Target, a Thoeris anti-defense Tad2 family protein from Bacillaceae: MNIQEATKIALKEGKFIARTNFKDHAKIQPTNGIGGCILSMVDNSKEPRGGWQPSADDLIADDWTVIEGDYGKYTTAKIKGITIEL

Starting binder, a nanobody (VHH) of 124 residues: QVQLQESGGGLVQAGGSLRLSCATSTHISNLYSVAWFRQAPGKEREFVAVLWVKIDDTDYANSVKNRFTISRDNAKNTVYLQMNSLKPEDTAVYYCAALKEIRNGYKPESYDNWGQGTQVTVSS

In silico complex, binder last:
Amino acid sequence: MNIQEATKIALKEGKFIARTNFKDHAKIQPTNGIGGCILSMVDNSKEPRGGWQPSADDLIADDWTVIEGDYGKYTTAKIKGITIEL
Amino acid sequence: QVQLQESGGGLVQAGGSLRLSCATSTHISNLYSVAWFRQAPGKEREFVAVLWVKIDDTDYANSVKNRFTISRDNAKNTVYLQMNSLKPEDTAVYYCAALKEIRNGYKPESYDNWGQGTQVTVSS
């Protein structure tokens, strides 16, 4: 599906989006909050990061999918040294 | 946190109409979703309709599609459920619920903010 379709489903279901080529490693939660899109590892091995930005290729891609996930033990994320709540 | 109050329930004949109201204590634009659930005696609380505030979209349970319409009045901080062509199987307590965070908006267990409910009884 395209990024718009995947994002709408993720927002409605409280899920994550990923491209097929990275869905086993990384996940992205789209938000309307100050952190924007939240990037995290699928295995939650690292603190989530806000401010993920799509490339032009990401914006036009048709291999977007919706995946399950959580942030594990993290309740916050970082964006350029600023702590945001998840 | 968010306080919700339903109104507009009552007794109506099959084929009739009712409009439910859900007054919120905050601007609707501060919410991610406002949903209606219902619970009939002896049954679990089930999804009826949802307003996705941030993307201005709506979804309905299959059993109520084309009969029920969810809408909002931002000036009154109120969400409505217009119920047309009512059937006896629509008899239930109707609850409004609201999310301030991104969660699965179709599931009652995702919602932290609930109204007290309003009874709708549809007689044959």
């Amino acid at each position: 599906m395209n990024i718009q379709e995947a994002t709408k489903i993720a927002l409605k279901e409280g899920k994550f989006i990923a491209r097929t080529n990275f869905k086993d490693h990384a996940k992205i939660q789209p938000t309307n909050g100050i952190g924007g899109c939240i990037l995290s590892m699928v295995d939650n091995s690292k603190e989530p990061r806000g401010g993920w930005q799509p490339s032009a290729d990401d914006l036009i891609a048709d291999d977007w999918t919706v995946i399950e996930g959580d942030y594990g033990k993290y309740t916050t994320a970082k964006i350029k040294g600023i702590t945001i709540e998840l | 946190q968010v306080q919700l109050q339903e109104s507009g329930g009552g007794l109506v004949q099959a084929g009739g109409s009712l409009r439910l109201s859900c007054a919120t204590s905050t601007h609707i634009s501060n919410l991610y979703s406002v949903a209606w659930f219902r619970q009939a005696p002896g049954k679990e609380r089930e999804f009826v309709a949802v307003l996705w505030v941030k993307i201005d979209d709506t979804d309905y349970a299959n059993s109520v599609k084309n009969r029920f319409t969810i809408s909002r009045d931002n000036a009154k901080n109120t969400v409505y459920l217009q119920m047309n062509s009512l059937k006896p199987e629509d008899t239930a307590v109707y609850y409004c619920a609201a999310l301030k965070e991104i969660r699965n908006g179709y599931k009652p267990e995702s919602y932290d903010n609930w109204g007290q409910g309003t009874q709708v009884t549809v007689s044959s």

The site on the target comprised a helical stretch (Lys8 and Ala10 to Glu13), the adjoining loop residue Gly14, a strand and loop running from Gln29 to Gly33, and the C-terminal Glu85 and Leu86. Residues are numbered sequentially along each chain, without an antibody numbering scheme. All structures and binding effects described here, however reasonable they seem, were computed and not measured.

The starting interface centred on target Lys12. From the binder's CDR2, Trp52 lay against this lysine, while Asp57 and Asp59 formed salt bridges with it. In CDR3, Gly105 made a backbone-to-backbone hydrogen bond with Lys12, Tyr106 contacted Lys12 and Glu13, Asn104 rested against Glu13, and Ile102 met Leu11 and Thr31. Each variant was compared with the working design, the best one up to that point, which at first was the starting nanobody.

## Variant 1

N30S+W52Y+Y106L was expected to be a much weaker binder. Binder Asn30, in CDR1, had no consistent target contact, but Trp52 and Tyr106 both flanked target Lys12. Shrinking one ring and removing the other may have left the lysine poorly enclosed, although the variant could not be placed reliably on the target.

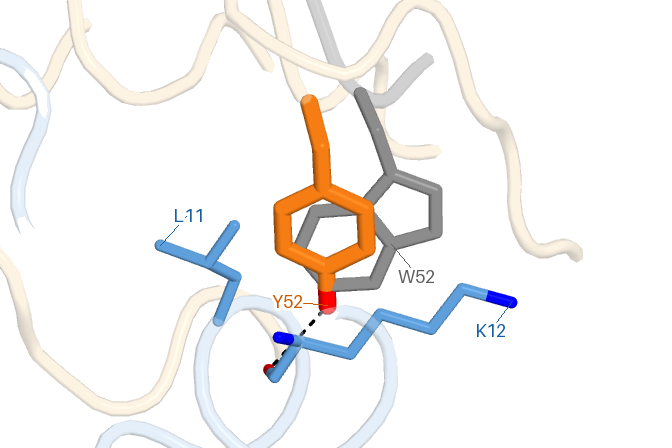
W52Y near target Leu11 and Lys12, with the old side chain in gray, the new one in orange and target residues in blue. The close-ups each come from a single predicted structure, whose polar contacts are dashed; some don't hold up in repeat predictions, and the text doesn't count them.

## Variant 2

With W52E+R103A, predicted affinity was far lower, and no dependable binding mode emerged. Glutamate might pair with target Lys12, but it lacks the flat surface that Trp52 offered the lysine's hydrocarbon stem. Binder Arg103 had only grazed target residues Leu11 to Gly14, making the lost ring the likelier cause.

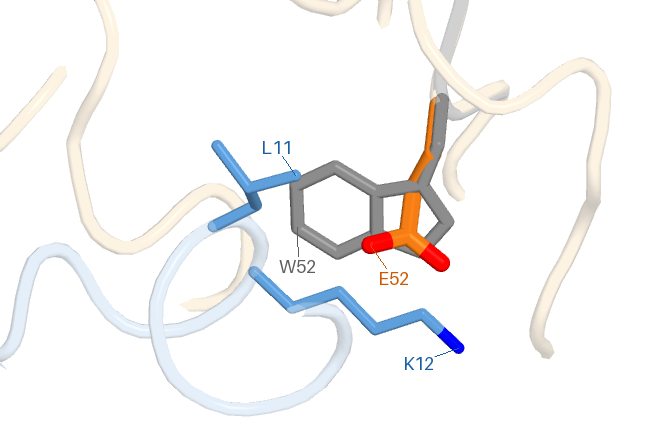
W52E, overlaid on the earlier design's pose, with target Leu11 and Lys12.

## Variant 3

D59E+G105L+Y106D gave a much lower predicted affinity. All three original residues had engaged target Lys12. The substitutions lengthened a salt-bridge partner, added bulk at a backbone hydrogen bond, and put an acid where the tyrosine had also touched target Glu13. Crowding or charge repulsion could have contributed, but the modelled complex was too uncertain to tell.

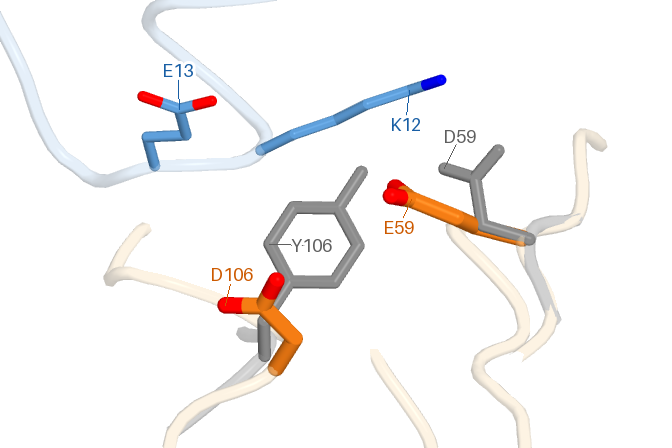
Y106D and D59E, overlaid on the earlier design's pose, with target Lys12 and Glu13.

## Variant 4

The Y32K+Y106S variant was expected to bind far more weakly and had no well-defined position on the target. Binder Tyr32, in CDR1, had brushed target Asn32 and Gly33, while Tyr106 had covered Lys12 and Glu13. Neither a flexible lysine nor a small serine reproduces an aromatic face, so contact may have suffered in both places.

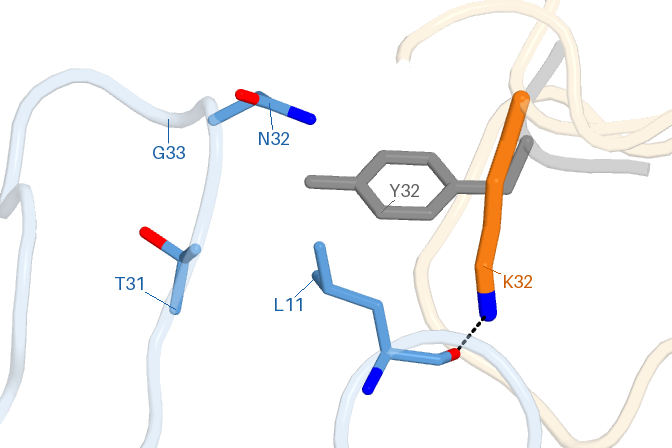
Y32K beside target Leu11, Thr31, Asn32 and Gly33.

## Variant 5

Predicted affinity fell sharply with W52Y+G105A. Both original residues had contacted target Lys12, and no reliable arrangement was found for their replacements. Glycine permits close approach and unusual backbone angles, so even a methyl group might have disturbed its hydrogen bond, but this could not be separated from the change of ring.

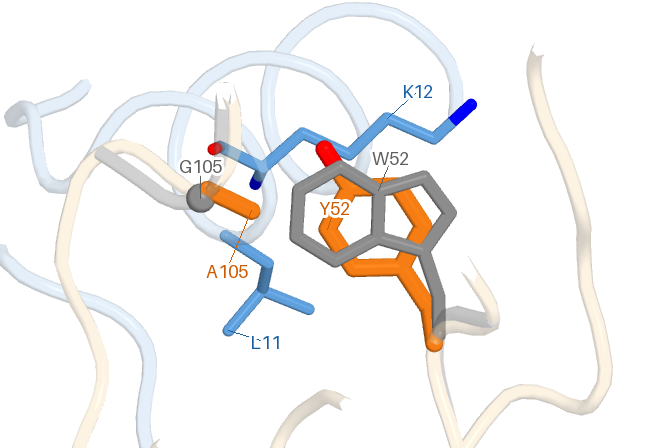
W52Y and G105A, superposed on the earlier design's pose, near target Leu11 and Lys12.

## Variant 6

Y32W+W52D+Y106H was expected to be a far weaker binder. It enlarged the ring near target Asn32 and Gly33, while replacing the two aromatics around Lys12 with a short acid and a smaller, more polar ring. Its placement was uncertain. As in variant 2, an acid at position 52 offered no evident compensation for lost nonpolar surface.

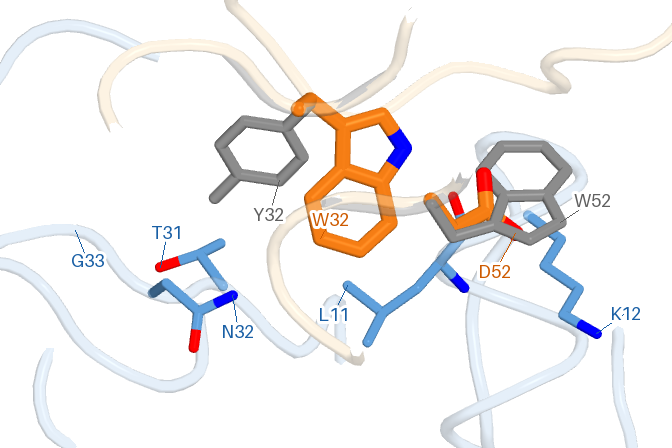
Y32W and W52D, superposed on the earlier design's pose, with target Leu11, Lys12 and Thr31 to Gly33.

## Variant 7

For D57T+D59P, predicted affinity was much lower, with no credible model of the complex. The substitutions removed both CDR2 carboxylates that had paired with target Lys12, which suggested that the lysine needed an acidic partner. Proline could also have distorted the binder's backbone.

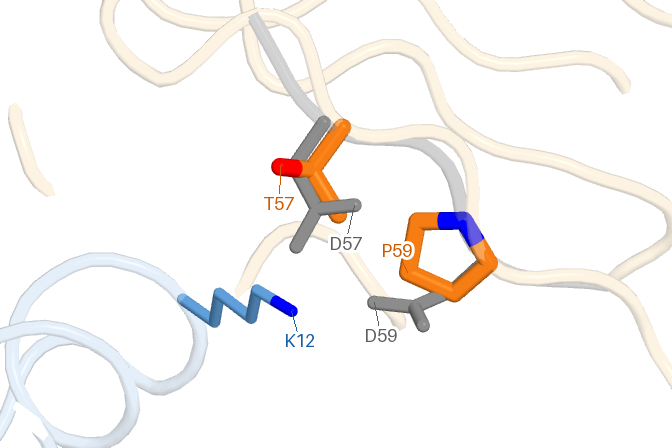
D57T and D59P, shown on the earlier design's pose, with target Lys12.

## Variant 8

L31I+W52Y+I102V lowered predicted affinity greatly. Binder Leu31 had made no persistent target contact. Valine shortened the side chain that reached target Leu11 and Thr31, and tyrosine altered the ring against Lys12. Although each substitution was chemically conservative, together they left the nanobody without a settled position, for reasons the contacts did not reveal.

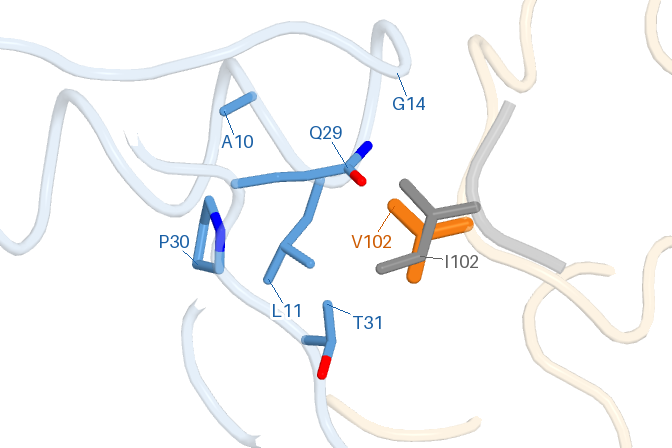
I102V, shown on the earlier design's pose, among target Ala10, Leu11, Gly14 and Gln29 to Thr31.

## Variant 9

A much weaker binder was expected from W52Q+G105Q. Flexible polar side chains replaced both the ring against target Lys12 and the glycine bonded to its backbone. No trustworthy complex was obtained, consistent with a need for an aromatic at 52, a compact residue at 105, or both.

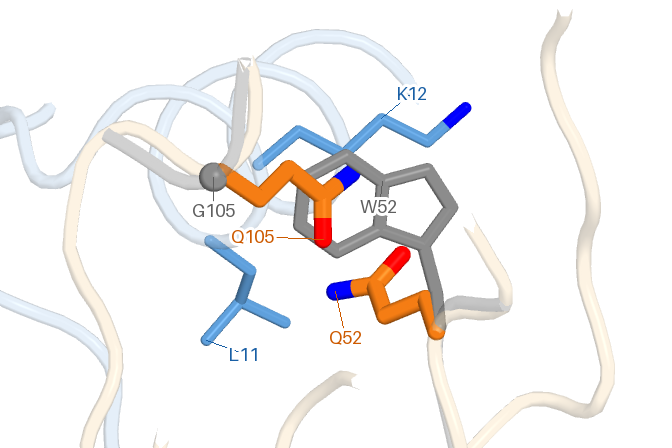
W52Q and G105Q, overlaid on the earlier design's pose, near target Leu11 and Lys12.

## Variant 10

W52F+R103H was expected to be a stronger binder. Phe52 kept the contact with target Lys12, and His103, like the arginine before it, only skimmed Leu11 to Gly14. Binder Ile55 and Asp57 gained close contacts with Lys12, while the Asp59 salt bridge and the close contact from Tyr106 to this lysine were lost.

The smaller, wholly nonpolar ring may have let CDR2 settle differently around the lysine, though neither substitution was tested alone. This variant became the working design.

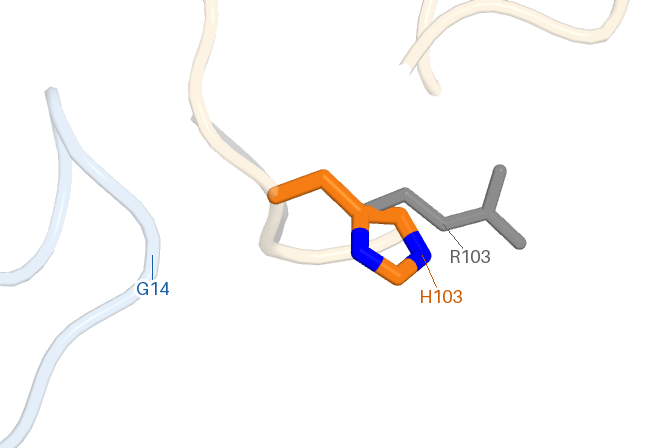
R103H beside target Gly14.

## Variant 11

With K100R+E101R+H103R, predicted affinity was higher. Binder Glu101 had lacked a stable partner, whereas Arg101 formed a salt bridge with target Glu85. The restored Arg103 hydrogen-bonded to the backbone of target Leu86, replacing the glancing contacts of histidine. Position 100 had no lasting target contact before or after.

Reversing the charge at 101 plausibly suited the target's acidic C-terminal end, which long arginine side chains could reach. All three substitutions were carried forward with Phe52 as the new working design.

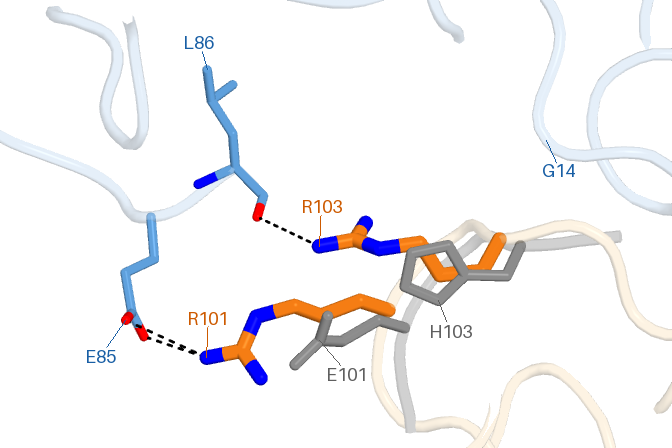
H103R and E101R with target Gly14, Glu85 and Leu86.

## Variant 12

R103I+N104D+Y106K was expected to be a much weaker binder, and its position on the target was unresolved. Isoleucine could not supply the side-chain hydrogen bond from Arg103 to target Leu86, and Asp104 brought a negative charge to the position facing Glu13. The lysine replaced Tyr106, which by then had only marginal contact with target Lys12 and Glu13.

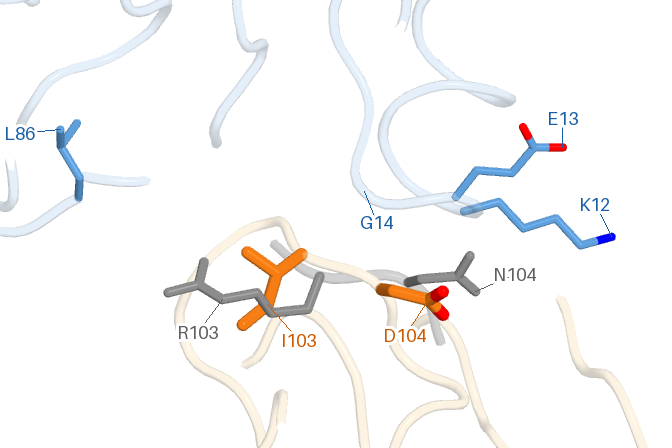
R103I and N104D with target Lys12, Glu13, Gly14 and Leu86.

## Variant 13

Predicted affinity was far lower for F52I+I102F+Y106R. The ring against target Lys12 became a branched aliphatic group, while the isoleucine fitted against Leu11, Gln29 and Thr31 became a ring. The peripheral Tyr106 gave way to a positive charge. With no convincing complex to inspect, a mismatch of shape despite retained hydrophobicity was only one possible explanation.

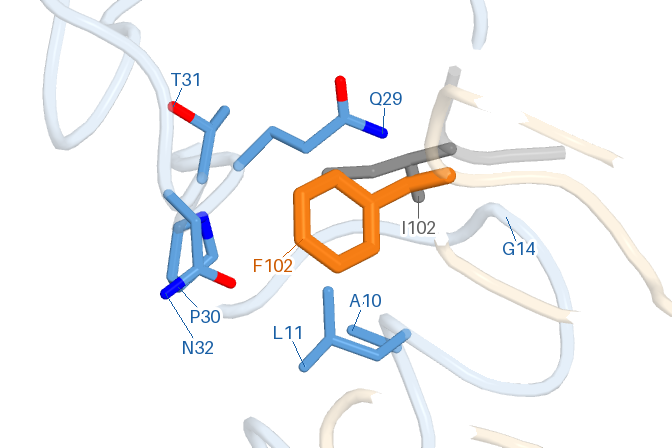
I102F, superposed on the earlier design's pose, among target Ala10, Leu11, Gly14 and Gln29 to Asn32.

## Variant 14

I102L+R103Q+G105W produced a large drop in predicted affinity and could not be positioned with any certainty. Leucine changed the branching against target Leu11, Gln29 and Thr31, and glutamine shortened and neutralized the side chain reaching Leu86. Tryptophan was probably hard to accommodate where Gly105 had met the backbone of target Lys12.

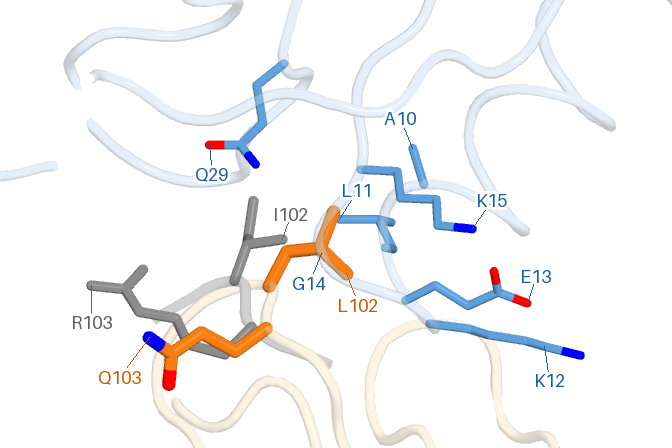
I102L and R103Q, superposed on the earlier design's pose, with target Ala10 to Lys15 and Gln29.

## Variant 15

The I55K+R103W variant was expected to be a far weaker binder. Binder Ile55 had lain against target Lys8 and Lys12, so a lysine there risked repulsion from both. Tryptophan also lacked the charge and flexibility of the arginine bonded to target Leu86. The model gave no firm placement from which to distinguish these effects.

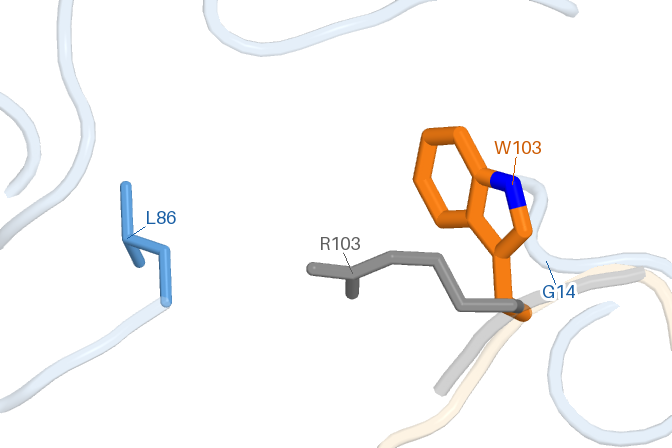
R103W, shown on the earlier design's pose, with target Gly14 and Leu86.

## Variant 16

For F52Y+R103K+Y106L, predicted affinity was much lower, and the binding mode was undetermined. Tyrosine added a hydroxyl beside target Lys12, and leucine replaced a ring that scarcely reached Lys12 and Glu13. Lys103 kept the positive charge but lacked the guanidinium group that may have suited the backbone of target Leu86.

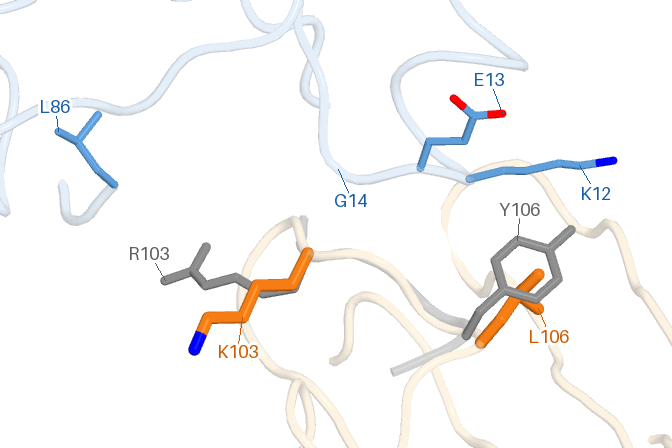
R103K and Y106L with target Lys12, Glu13, Gly14 and Leu86.

## Variant 17

I55V+I102L+R103L was expected to be a weaker binder. Val55 retained contact with target Lys8 and Lys12 and added Leu11. Leu102 likewise kept Leu11, Gln29 and Thr31 and added Gly14, while binder Tyr106 moved against Glu13.

Leu103, however, lost the hydrogen bond to target Leu86 and merely brushed Leu11 to Gly14. Contacts from binder Tyr32 to target Leu11 and from binder Lys54 to target Asn32 also disappeared. The added contacts apparently did not offset these losses.

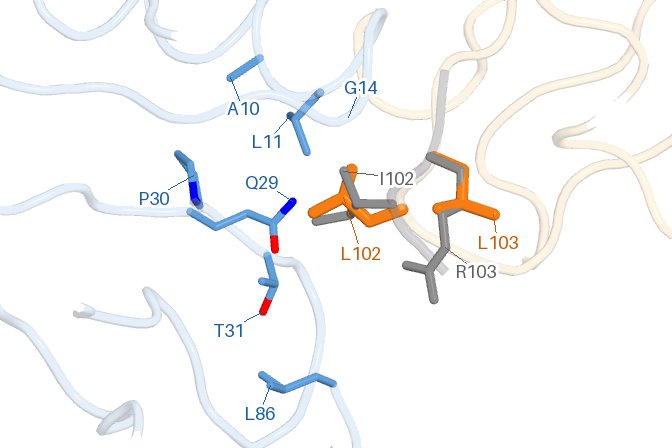
I102L and R103L with target Ala10, Leu11, Gly14, Gln29 to Thr31, and Leu86.

## Variant 18

With F52Y+R101S, predicted affinity was far lower. Tyr52 stayed against target Lys12 and added a hydrogen bond to its backbone, and binder Tyr106 gained contacts with Lys12 and Glu13. Ser101, short and uncharged, lost the salt bridge to target Glu85.

Binder Tyr32 also lost a hydrogen bond to the backbone of target Asn32, and Ile55 parted from Lys8. The missing salt bridge was a plausible cause, but Tyr52 could not be cleared, since every variant containing it had fared poorly.

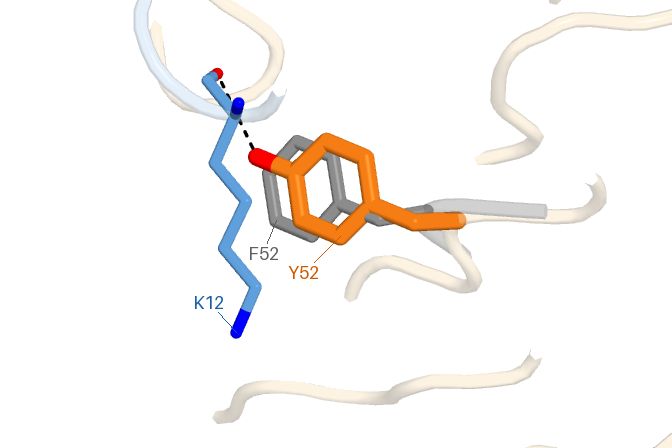
F52Y beside target Lys12.

## Variant 19

R101Y+I102Y+N104D was expected to be a much weaker binder. Tyr102 hydrogen-bonded to the backbone of target Ala10, Leu11 and Lys15, and lay against these residues, Gly14 and Gln29, though no longer Thr31. Binder Tyr106 gained contacts with Lys12 and Glu13.

Against this, Tyr101 gave up the salt bridge to target Glu85, and Asp104 remained beside the like-charged Glu13. Binder Tyr32 and Lys54 both lost their interactions with target Asn32. Less favorable electrostatics and the loosened hold on that loop probably outweighed the new hydrogen bonds.

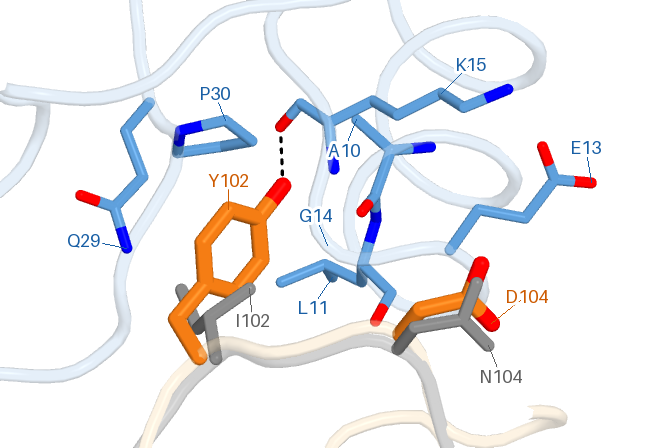
I102Y and N104D with target Ala10, Leu11, Glu13, Gly14, Lys15, Gln29 and Pro30.

## Resulting design

The best design overall was variant 11: QVQLQESGGGLVQAGGSLRLSCATSTHISNLYSVAWFRQAPGKEREFVAVLFVKIDDTDYANSVKNRFTISRDNAKNTVYLQMNSLKPEDTAVYYCAALRRIRNGYKPESYDNWGQGTQVTVSS

It differed from the start by W52F+K100R+E101R, position 103 having returned to arginine. Its predicted affinity was far higher than that of the starting nanobody, and its interface was modelled with moderate confidence.

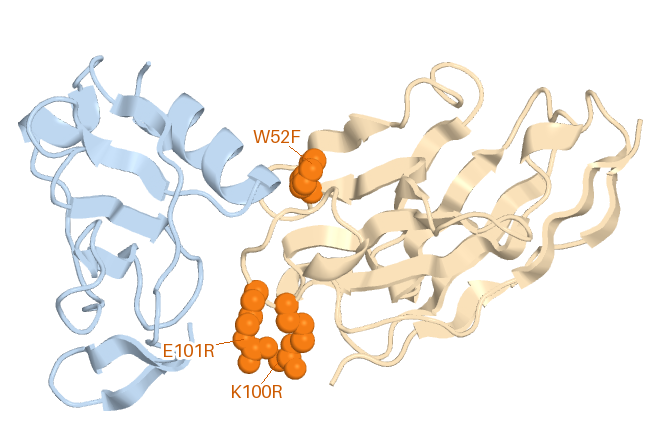
The whole final complex, with the target in pale blue, the binder in pale orange and side chains that differ from the start as orange spheres.

Because substitutions were always combined, the preferences at individual positions remain inferences. Around target Lys12, the predictions favor phenylalanine at binder position 52, a nonpolar residue at 55, an acid at 57, and glycine at 105 to bond backbone to backbone. The second salt bridge, from Asp59, appeared dispensable. They also favor Ile102 against target Leu11, Gln29 and Thr31, neutral Asn104 beside Glu13, and arginines at 101 and 103 to reach Glu85 and Leu86. Binder Tyr32 and Lys54 completed the interface at target Asn32.

The predictions argue against tyrosine or nonaromatic residues at 52, any side chain at 105, a positive charge at 55, an acid at 104, and loss of either arginine at the target's C-terminus. Replacing Tyr106 never helped, despite its marginal final contacts. Above all, they favor holding the helix, the Asn32 loop and the C-terminus together over gaining extra contacts at any one of them.